# A nanobody against pyridoxamine 5'-phosphate oxidase

Our target is a pyridoxamine 5'-phosphate oxidase from Actinomycetes, possibly a single domain of it. The site spans strands, loops and helices, with a hydrophobic patch beside polar and charged surfaces.

Here is the target: MREREKFLAEPRIATLAVRREGDAGPFTVPIWYHYEPGGDPWIVTYQKSRKSRLIELAGRFTLMVERVEPTLRHVSVEGPAEREDATWEQLRGIATRYMGEEGGRRFVEENWSSPEGQVLYRLRPERWVGQDVGALPGMRVAR

And here is our starting nanobody: QVQLQESGGGLVQAGGSLRLSCAASGNVDGIDYTGWYRQAPGKEREFVAAILIDDIIKYADSVKGRFTISRDNAKNTVYLQMNSLKPEDTAVYYCASNQLIYWGQGTQVTVSS

This is the structural model for those sequences.
């Protein structure tokens, strides 16, 4: 199992990056993602969201995760997006990943009305970029 | 880069009303829902109400019938109208968005008996 896959397997807050229309820089937001090593990462979002519209137009997106402690590390993965209908199992699964079993169940009840209001985008990895630069005790980075 | 800013908290007598506002700024196009949470001293933060991007509204049982959530998309602002306030409603009220990743700094609501 590759170290970048182990890193992505932990529930980290990712940066989603998607190309915007025209000459604008990329659209970026933090987002939850699901990932198991050996598989493809995926995200869920509201079908009516700007995230969804931009992913549909671009046909691809990037997820990037990072940490500062115990070592400075970053991993980015980019590739084509494949649209899928979200299921309650998938929605519960990603909420459980970030909130735990009980917290995830409450999150789903409080924040999601139906799977049909959501869309799942699976990222097919084409490019991985990442590095672990080790502990940098002199670096001052806000957390 | 979304910033959420709550306002409208304060001190009110039991039975009174307050209206909280959650104004969003920055990359507001990235917001896909807004929820209100509250935290009383010594207690865990708890859900109050949410308005989803598709305008579906959800309330905690403890506030149903007393609180009303609404949205003004032109102002990028979500409101929580709180009527028939009780001392048990005393808490810091937070707005949150996007899988609970974006949070405001909170506004204090104190309901005196």
């Amino acid at each position: 199992m590759r170290e970048r896959e182990k890193f992505l397997a932990e529930p980290r807050i990712a940066t989603l990056a998607v190309r915007r229309e025209g000459d604008a820089g990329p659209f970026t937001v933090p987002i939850w993602y699901h990932y198991e090593p050996g598989g493809d990462p995926w995200i869920v979002t509201y079908q009516k969201s700007r995230k969804s519209r931009l992913i549909e137009l671009a046909g691809r997106f990037t997820l990037m995760v990072e940490r500062v402690e115990p070592t400075l590390r970053h991993v980015s993965v980019e590739g084509p997006a494949e649209r899928e209908d979200a299921t309650w199992e998938q929605l519960r699964g990603i909420a459980t990943r970030y909130m735990g079993e009980e917290g995830g169940r409450r999150f789903v009840e409080e924040n999601w009305s139906s799977p049909e209001g959501q869309v799942l985008y699976r990222l097919r990895p084409e490019r991985w970029v990442g590095q672990d630069v080790g502990a940098l005790p002199g670096m001052r980075v806000a957390r | 880069q979304v910033q959420l800013q709550e306002s409208g908290g304060g001190l009110v007598q039991a039975g009174g009303s307050l209206r909280l506002s959650c104004a969003a700024s920055g990359n507001v196009d990235g917001i896909d829902y807004t929820g209100w949470y509250r935290q009383a001293p010594g207690k865990e933060r708890e859900f109050v109400a949410a308005i989803l991007i598709d305008d579906i509204i959800k309330y905690a049982d403890s506030v149903k019938g007393r609180f009303t959530i609404s949205r003004d998309n032109a102002k990028n602002t979500v409101y929580l109208q709180m009527n028939s306030l009780k001392p048990e409603d005393t808490a810091v009220y937070y707005c949150a968005s996007n899988q609970l990743i974006y949070w405001g700094q909170g506004t204090q609501v104190t309901v005196s008996s």

Every structure and binding outcome here is a computer prediction, with nothing measured. Numbering runs sequentially along each chain, without an antibody scheme. Mutations are always in the nanobody, and each candidate is built on and compared with the reference, our best design so far.

## Around the target's N111 and Y46

We begin with Y33R/I56T, which, set against the starting design, is predicted to be a stronger binder. In CDR1, arginine keeps the tyrosine's hydrogen bond and packing with target N111, while in CDR2 threonine only grazes target S113, where isoleucine packed. Nanobody D32 gains a hydrogen bond to target T45, I53 moves from target S49 to K48, and I101 leaves target W32. Arginine may suit the acidic surroundings of N111, though we cannot divide the credit. This becomes the reference.

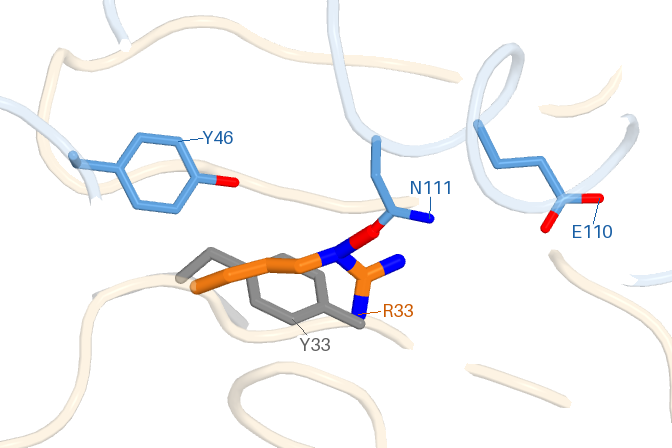
Y33R near target Y46, E110 and N111, with the old side chain gray, the new one orange and target residues blue. These views use one predicted model apiece and draw its polar contacts as dashes; some don't hold up in repeat predictions, and the text doesn't count them.

The L52A/Y102E candidate is predicted to bind much better. Position 52 in CDR2, by now against target Y46, stays there, and position 102 in CDR3 stays on target P30. Nanobody D54 now also reaches Y46, and I101 regains target W32. Smaller side chains may let the loops settle closer, but either mutation could be responsible. We carry both forward in the new reference.

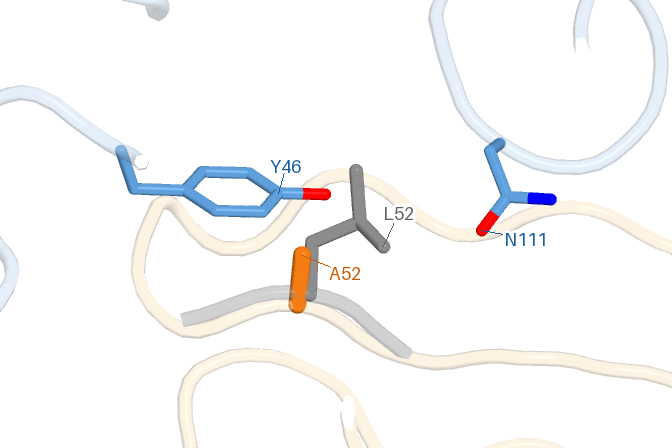
L52A with target Y46 and N111.

## The target's T28 to W32 stretch

With I101K/E102D, predicted binding goes down. In CDR3, I101 packs against target I13, P30, I31 and W32, whereas lysine keeps only I13 and P30. The shorter aspartate loses steady contact with P30. A charge probably sits poorly in this hydrophobic patch, and the lost reach may add to the cost. The reference stands.

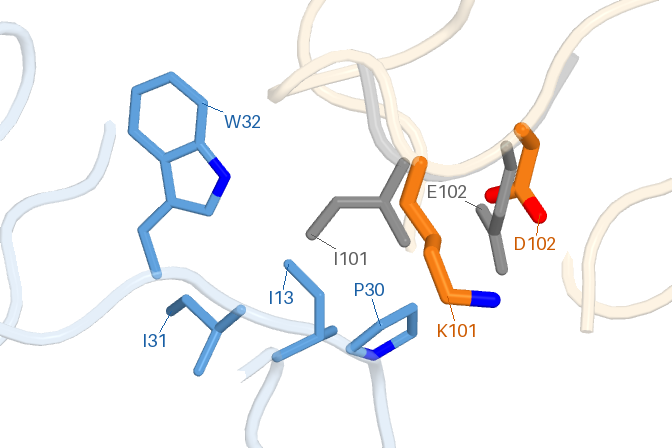
I101K/E102D with target I13, P30, I31 and W32.

Next, N27P/T56S is a far weaker binder than the reference in the prediction. N27 in CDR1 hydrogen-bonds to the backbone of target T28, which proline's side chain cannot do. Serine, like threonine, just brushes target S113. The pose shifts, and nanobody G30, D32 and K58 lose hydrogen bonds to target K51, T45 and S113, respectively. The proline is the likelier cause, though it is not tested alone.

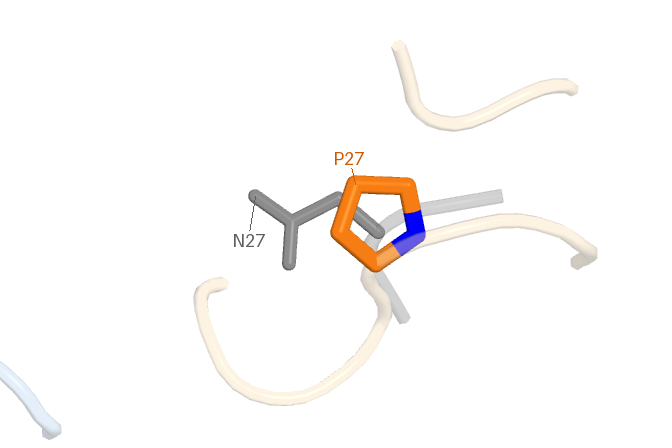
N27P, with the earlier binder laid onto the new pose and no target residue near enough to draw.

I53V/Q99N is expected to bind worse. Valine in CDR2 still packs on target Y46 and K48. In CDR3, Q99 hydrogen-bonds to the backbone of target W32, and asparagine retains both a hydrogen bond and packing with that residue. Nanobody K58 loses its bond to target S113, but the contacts otherwise explain little.

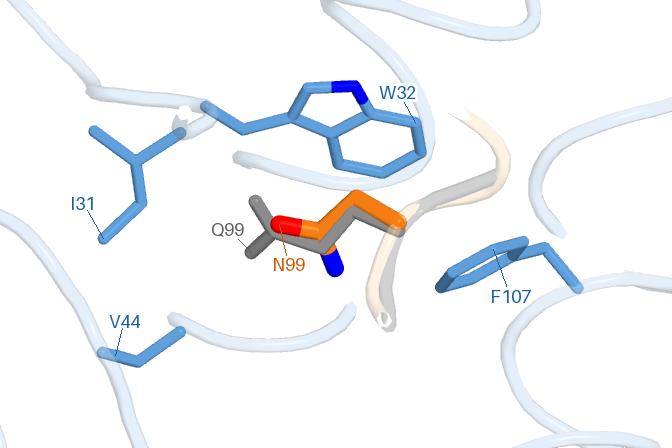
Q99N with target I31, W32, V44 and F107.

## CDR2 and its neighboring loops

For D54G/L100T, computed binding drops sharply. In the reference, D54 in CDR2 rests on target Y46, and L100 in CDR3 on target F107. The candidate has no reliable pose, so we cannot read its contacts. Glycine removes a side chain and threonine is smaller and more polar than leucine, so both could weaken packing against these rings.

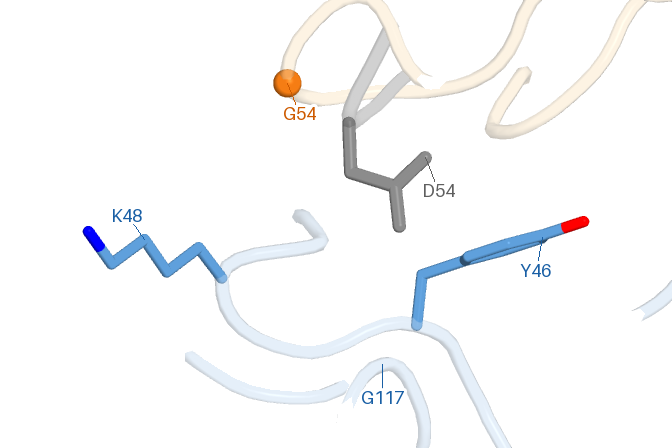
D54G with target Y46, K48 and G117.

Now I53Y/I101Y, which is modelled as a much weaker binder. Y53 hydrogen-bonds to the backbone of target K48 and packs on K48 and S49, but gives up Y46. Y101, like the earlier lysine, keeps target I13 and P30 while losing I31 and W32. That pattern suggests the patch prefers a compact aliphatic side chain. A new contact between nanobody L100 and target M99 does not rescue the candidate.

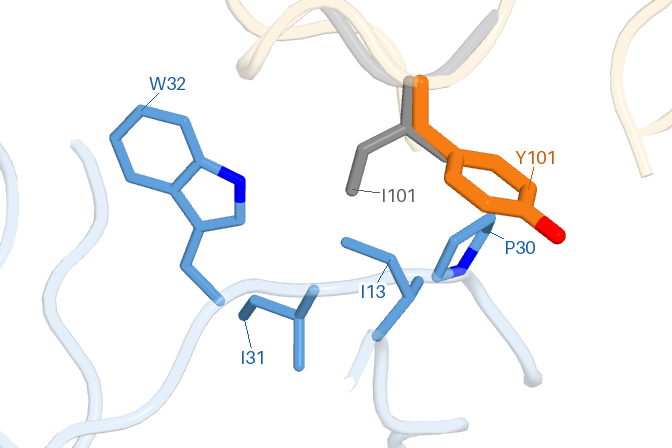
I101Y with target I13, P30, I31 and W32.

D32Y/I53V is predicted to bind far worse, and its placement is uncertain. In the reference, D32 in CDR1 forms a salt bridge with target K51, hydrogen-bonds to T45 and packs on Y46. Tyrosine removes that charge and adds bulk. Since an earlier candidate holds its pose with I53V, suspicion falls mainly on D32Y.

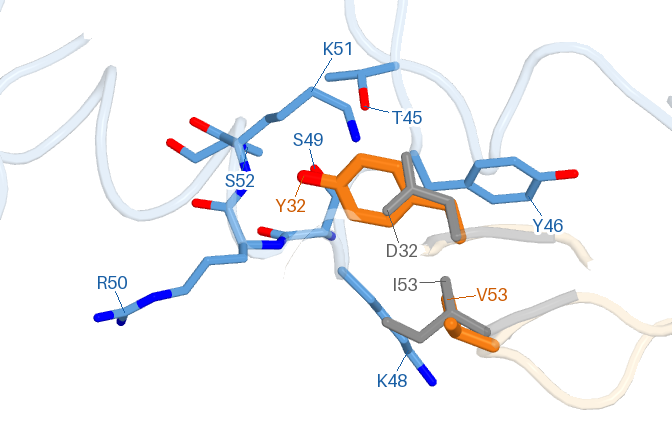
D32Y/I53V laid onto the earlier design's pose, with target T45, Y46 and K48 through S52.

With K58N/L100P, the expected affinity falls. K58 in CDR2 hydrogen-bonds to target S113 and to the backbone of E109 and W112, and it packs on E110 and S113. Asparagine retains only the E110 packing, presumably for lack of reach. Proline, meanwhile, hardly meets target F107, so both positions give something up.

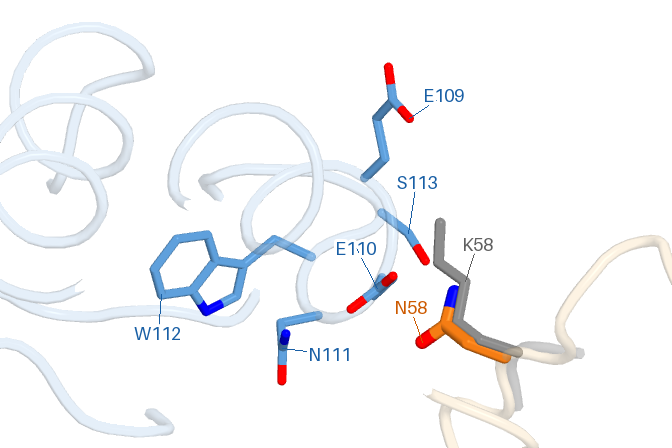
K58N with target E109, E110, N111, W112 and S113.

Against the same reference, A52V/I53T is a weaker binder in the model. V52 still packs on target Y46, but T53 holds neither Y46 nor K48. Nanobody R33 picks up Y46 as D54 loses it, and K58 loses its hydrogen bond to target S113. Threonine may be too small and polar here, and valine may restore some of the crowding suspected with leucine.

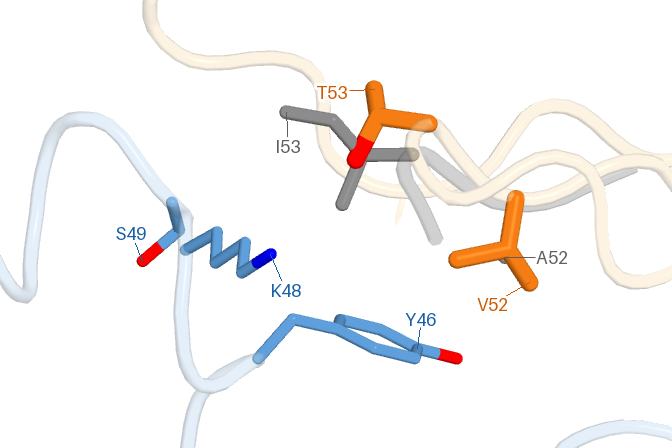
A52V/I53T with target Y46, K48 and S49.

## The target's W32 and the F107 to N111 helix

The D29I/Q99W candidate binds much worse by prediction, with no trustworthy pose. In the reference, D29 in CDR1 lies against target R50, so isoleucine removes a negative charge beside a positive one. Tryptophan replaces the glutamine bonded to target W32 with a bulky ring that may not fit. Either could disrupt the interface.

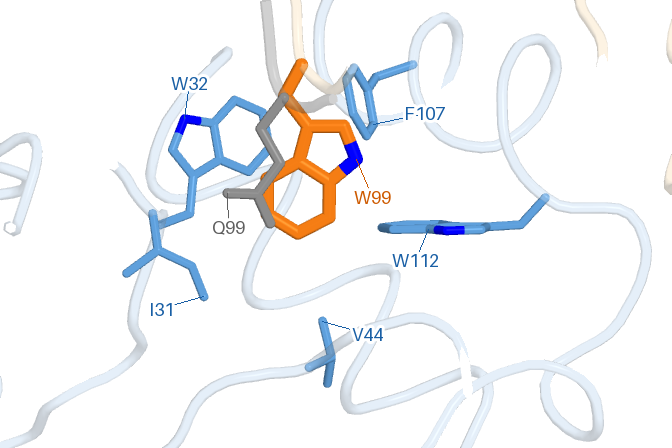
Q99W with target I31, W32, V44, F107 and W112.

Under R33F/T56I, predicted binding falls steeply, and again no pose is dependable. In the reference, R33 hydrogen-bonds to target N111 and the backbone of E110, and phenylalanine's side chain can do neither. T56 scarcely touches target S113. Because isoleucine there is compatible with the starting pose, losing the polar group at 33 seems the likelier problem.

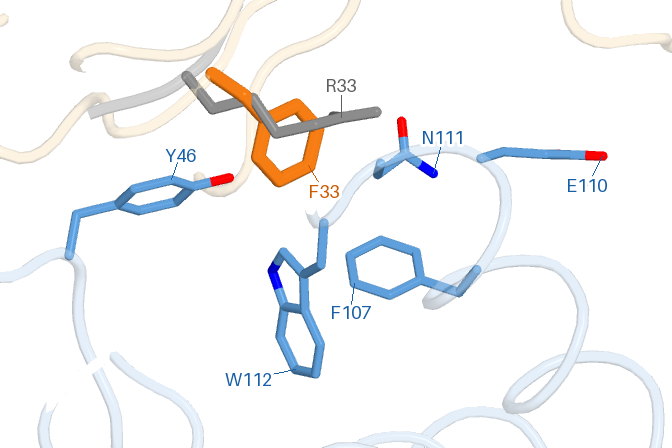
R33F with target Y46, F107, E110, N111 and W112.

N27D/Q99I is computed to be a far weaker binder than the reference. D27 trades the hydrogen bond to target T28 for a salt bridge with R50, and I99 has no lasting contact where glutamine held target W32. The pose shifts, and nanobody D29 forms a salt bridge with target R53. As with N27P/T56S, the hydrogen bonds from nanobody G30 to target K51, D32 to T45 and K58 to S113 vanish. New salt bridges apparently do not make up for that.

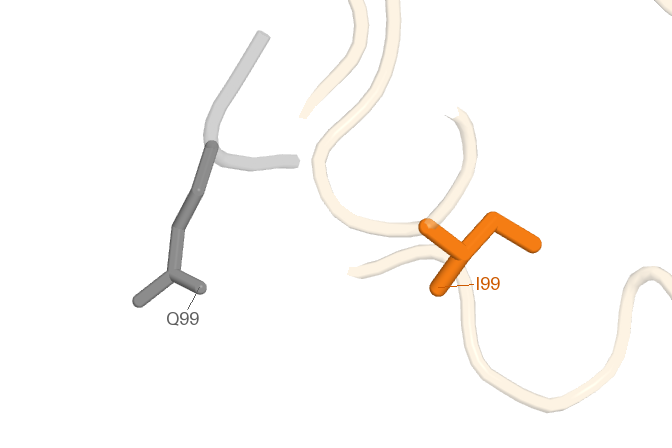
Q99I, with the earlier binder laid onto the new pose and no target residue near enough to draw.

R33Y/D54F is expected to bind much worse and cannot be placed with confidence. It gives up the arginine that bonds to target E110 and N111, and the aspartate resting on target Y46. Tyrosine at 33 bonds to N111 in the starting design, so the large ring at 54, or the combination, may be what unsettles the pose.

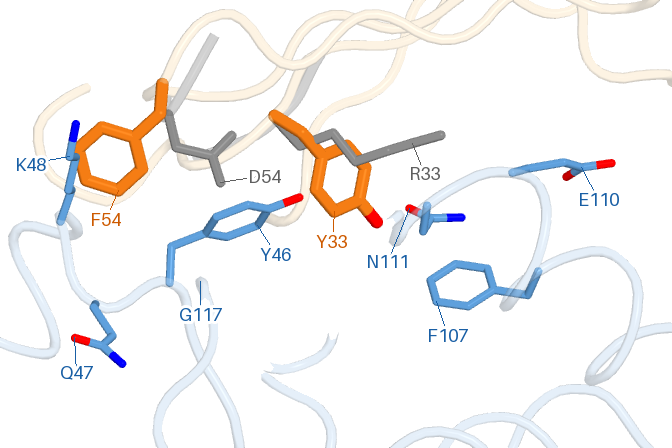
R33Y/D54F laid onto the earlier design's pose, with target Y46, Q47, K48, F107, E110, N111 and G117.

With T56K/L100I, predicted binding stays about where it is. Lysine skims target S114 and E116 in place of S113, consistent with a peripheral position. Isoleucine keeps target F107 and adds M99, preserving the hydrophobic character of leucine. With no clear gain, we keep the reference.

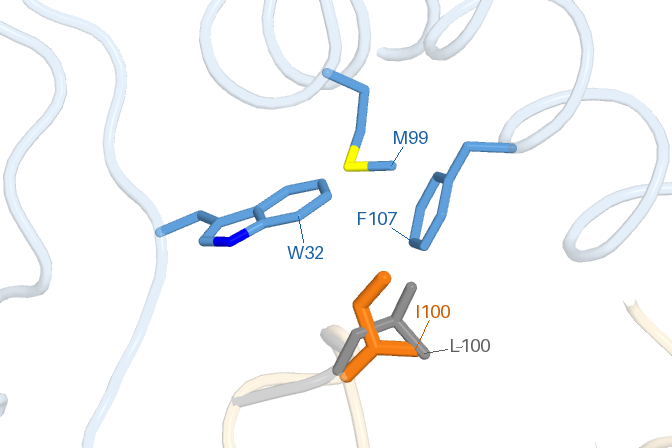
L100I with target W32, M99 and F107.

## What the target asks of a binder

Our best design carries Y33R/L52A/I56T/Y102E. It has a confidently modelled interface and is predicted to bind far better than the start.

Here is its sequence: QVQLQESGGGLVQAGGSLRLSCAASGNVDGIDRTGWYRQAPGKEREFVAAIAIDDTIKYADSVKGRFTISRDNAKNTVYLQMNSLKPEDTAVYYCASNQLIEWGQGTQVTVSS

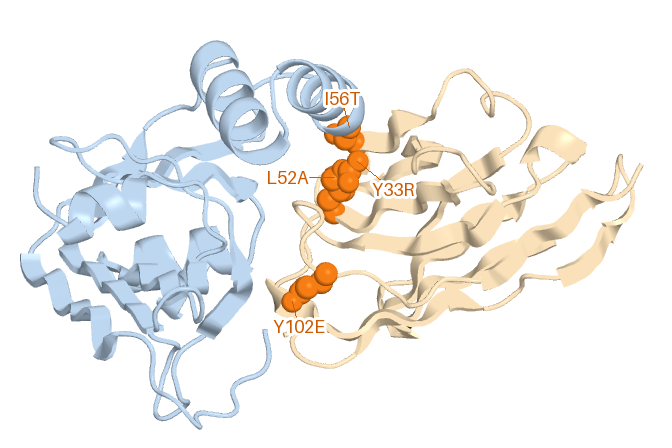
The final complex, with the target pale blue, the nanobody pale orange and side chains that differ from the start as orange spheres.

Because mutations come in pairs, preferences at single positions are inferences. In CDR1, the predictions favor N27 for the backbone of target T28, an acidic D32 for target K51 and T45, and a long hydrogen-bond donor, R33, for target E110 and N111. They also favor keeping D29 beside target R50.

In CDR2, they favor a small A52, an aliphatic I53 and D54 around target Y46, with K58 reaching the target's E109 to S113 stretch. Position 56 makes little contact and appears less demanding.

In CDR3, they favor Q99 for target W32, leucine or isoleucine at 100 for target F107, I101 for the hydrophobic patch, and E102 within reach of target P30.

The predictions argue against proline at 27 or 100, charge at 101, shorter side chains at 53, 58 or 99, and aromatic rings at 32, 53, 54, 99 or 101. Above all, they favor keeping the hydrogen bonds and close packing of this pose over trading them for new contacts.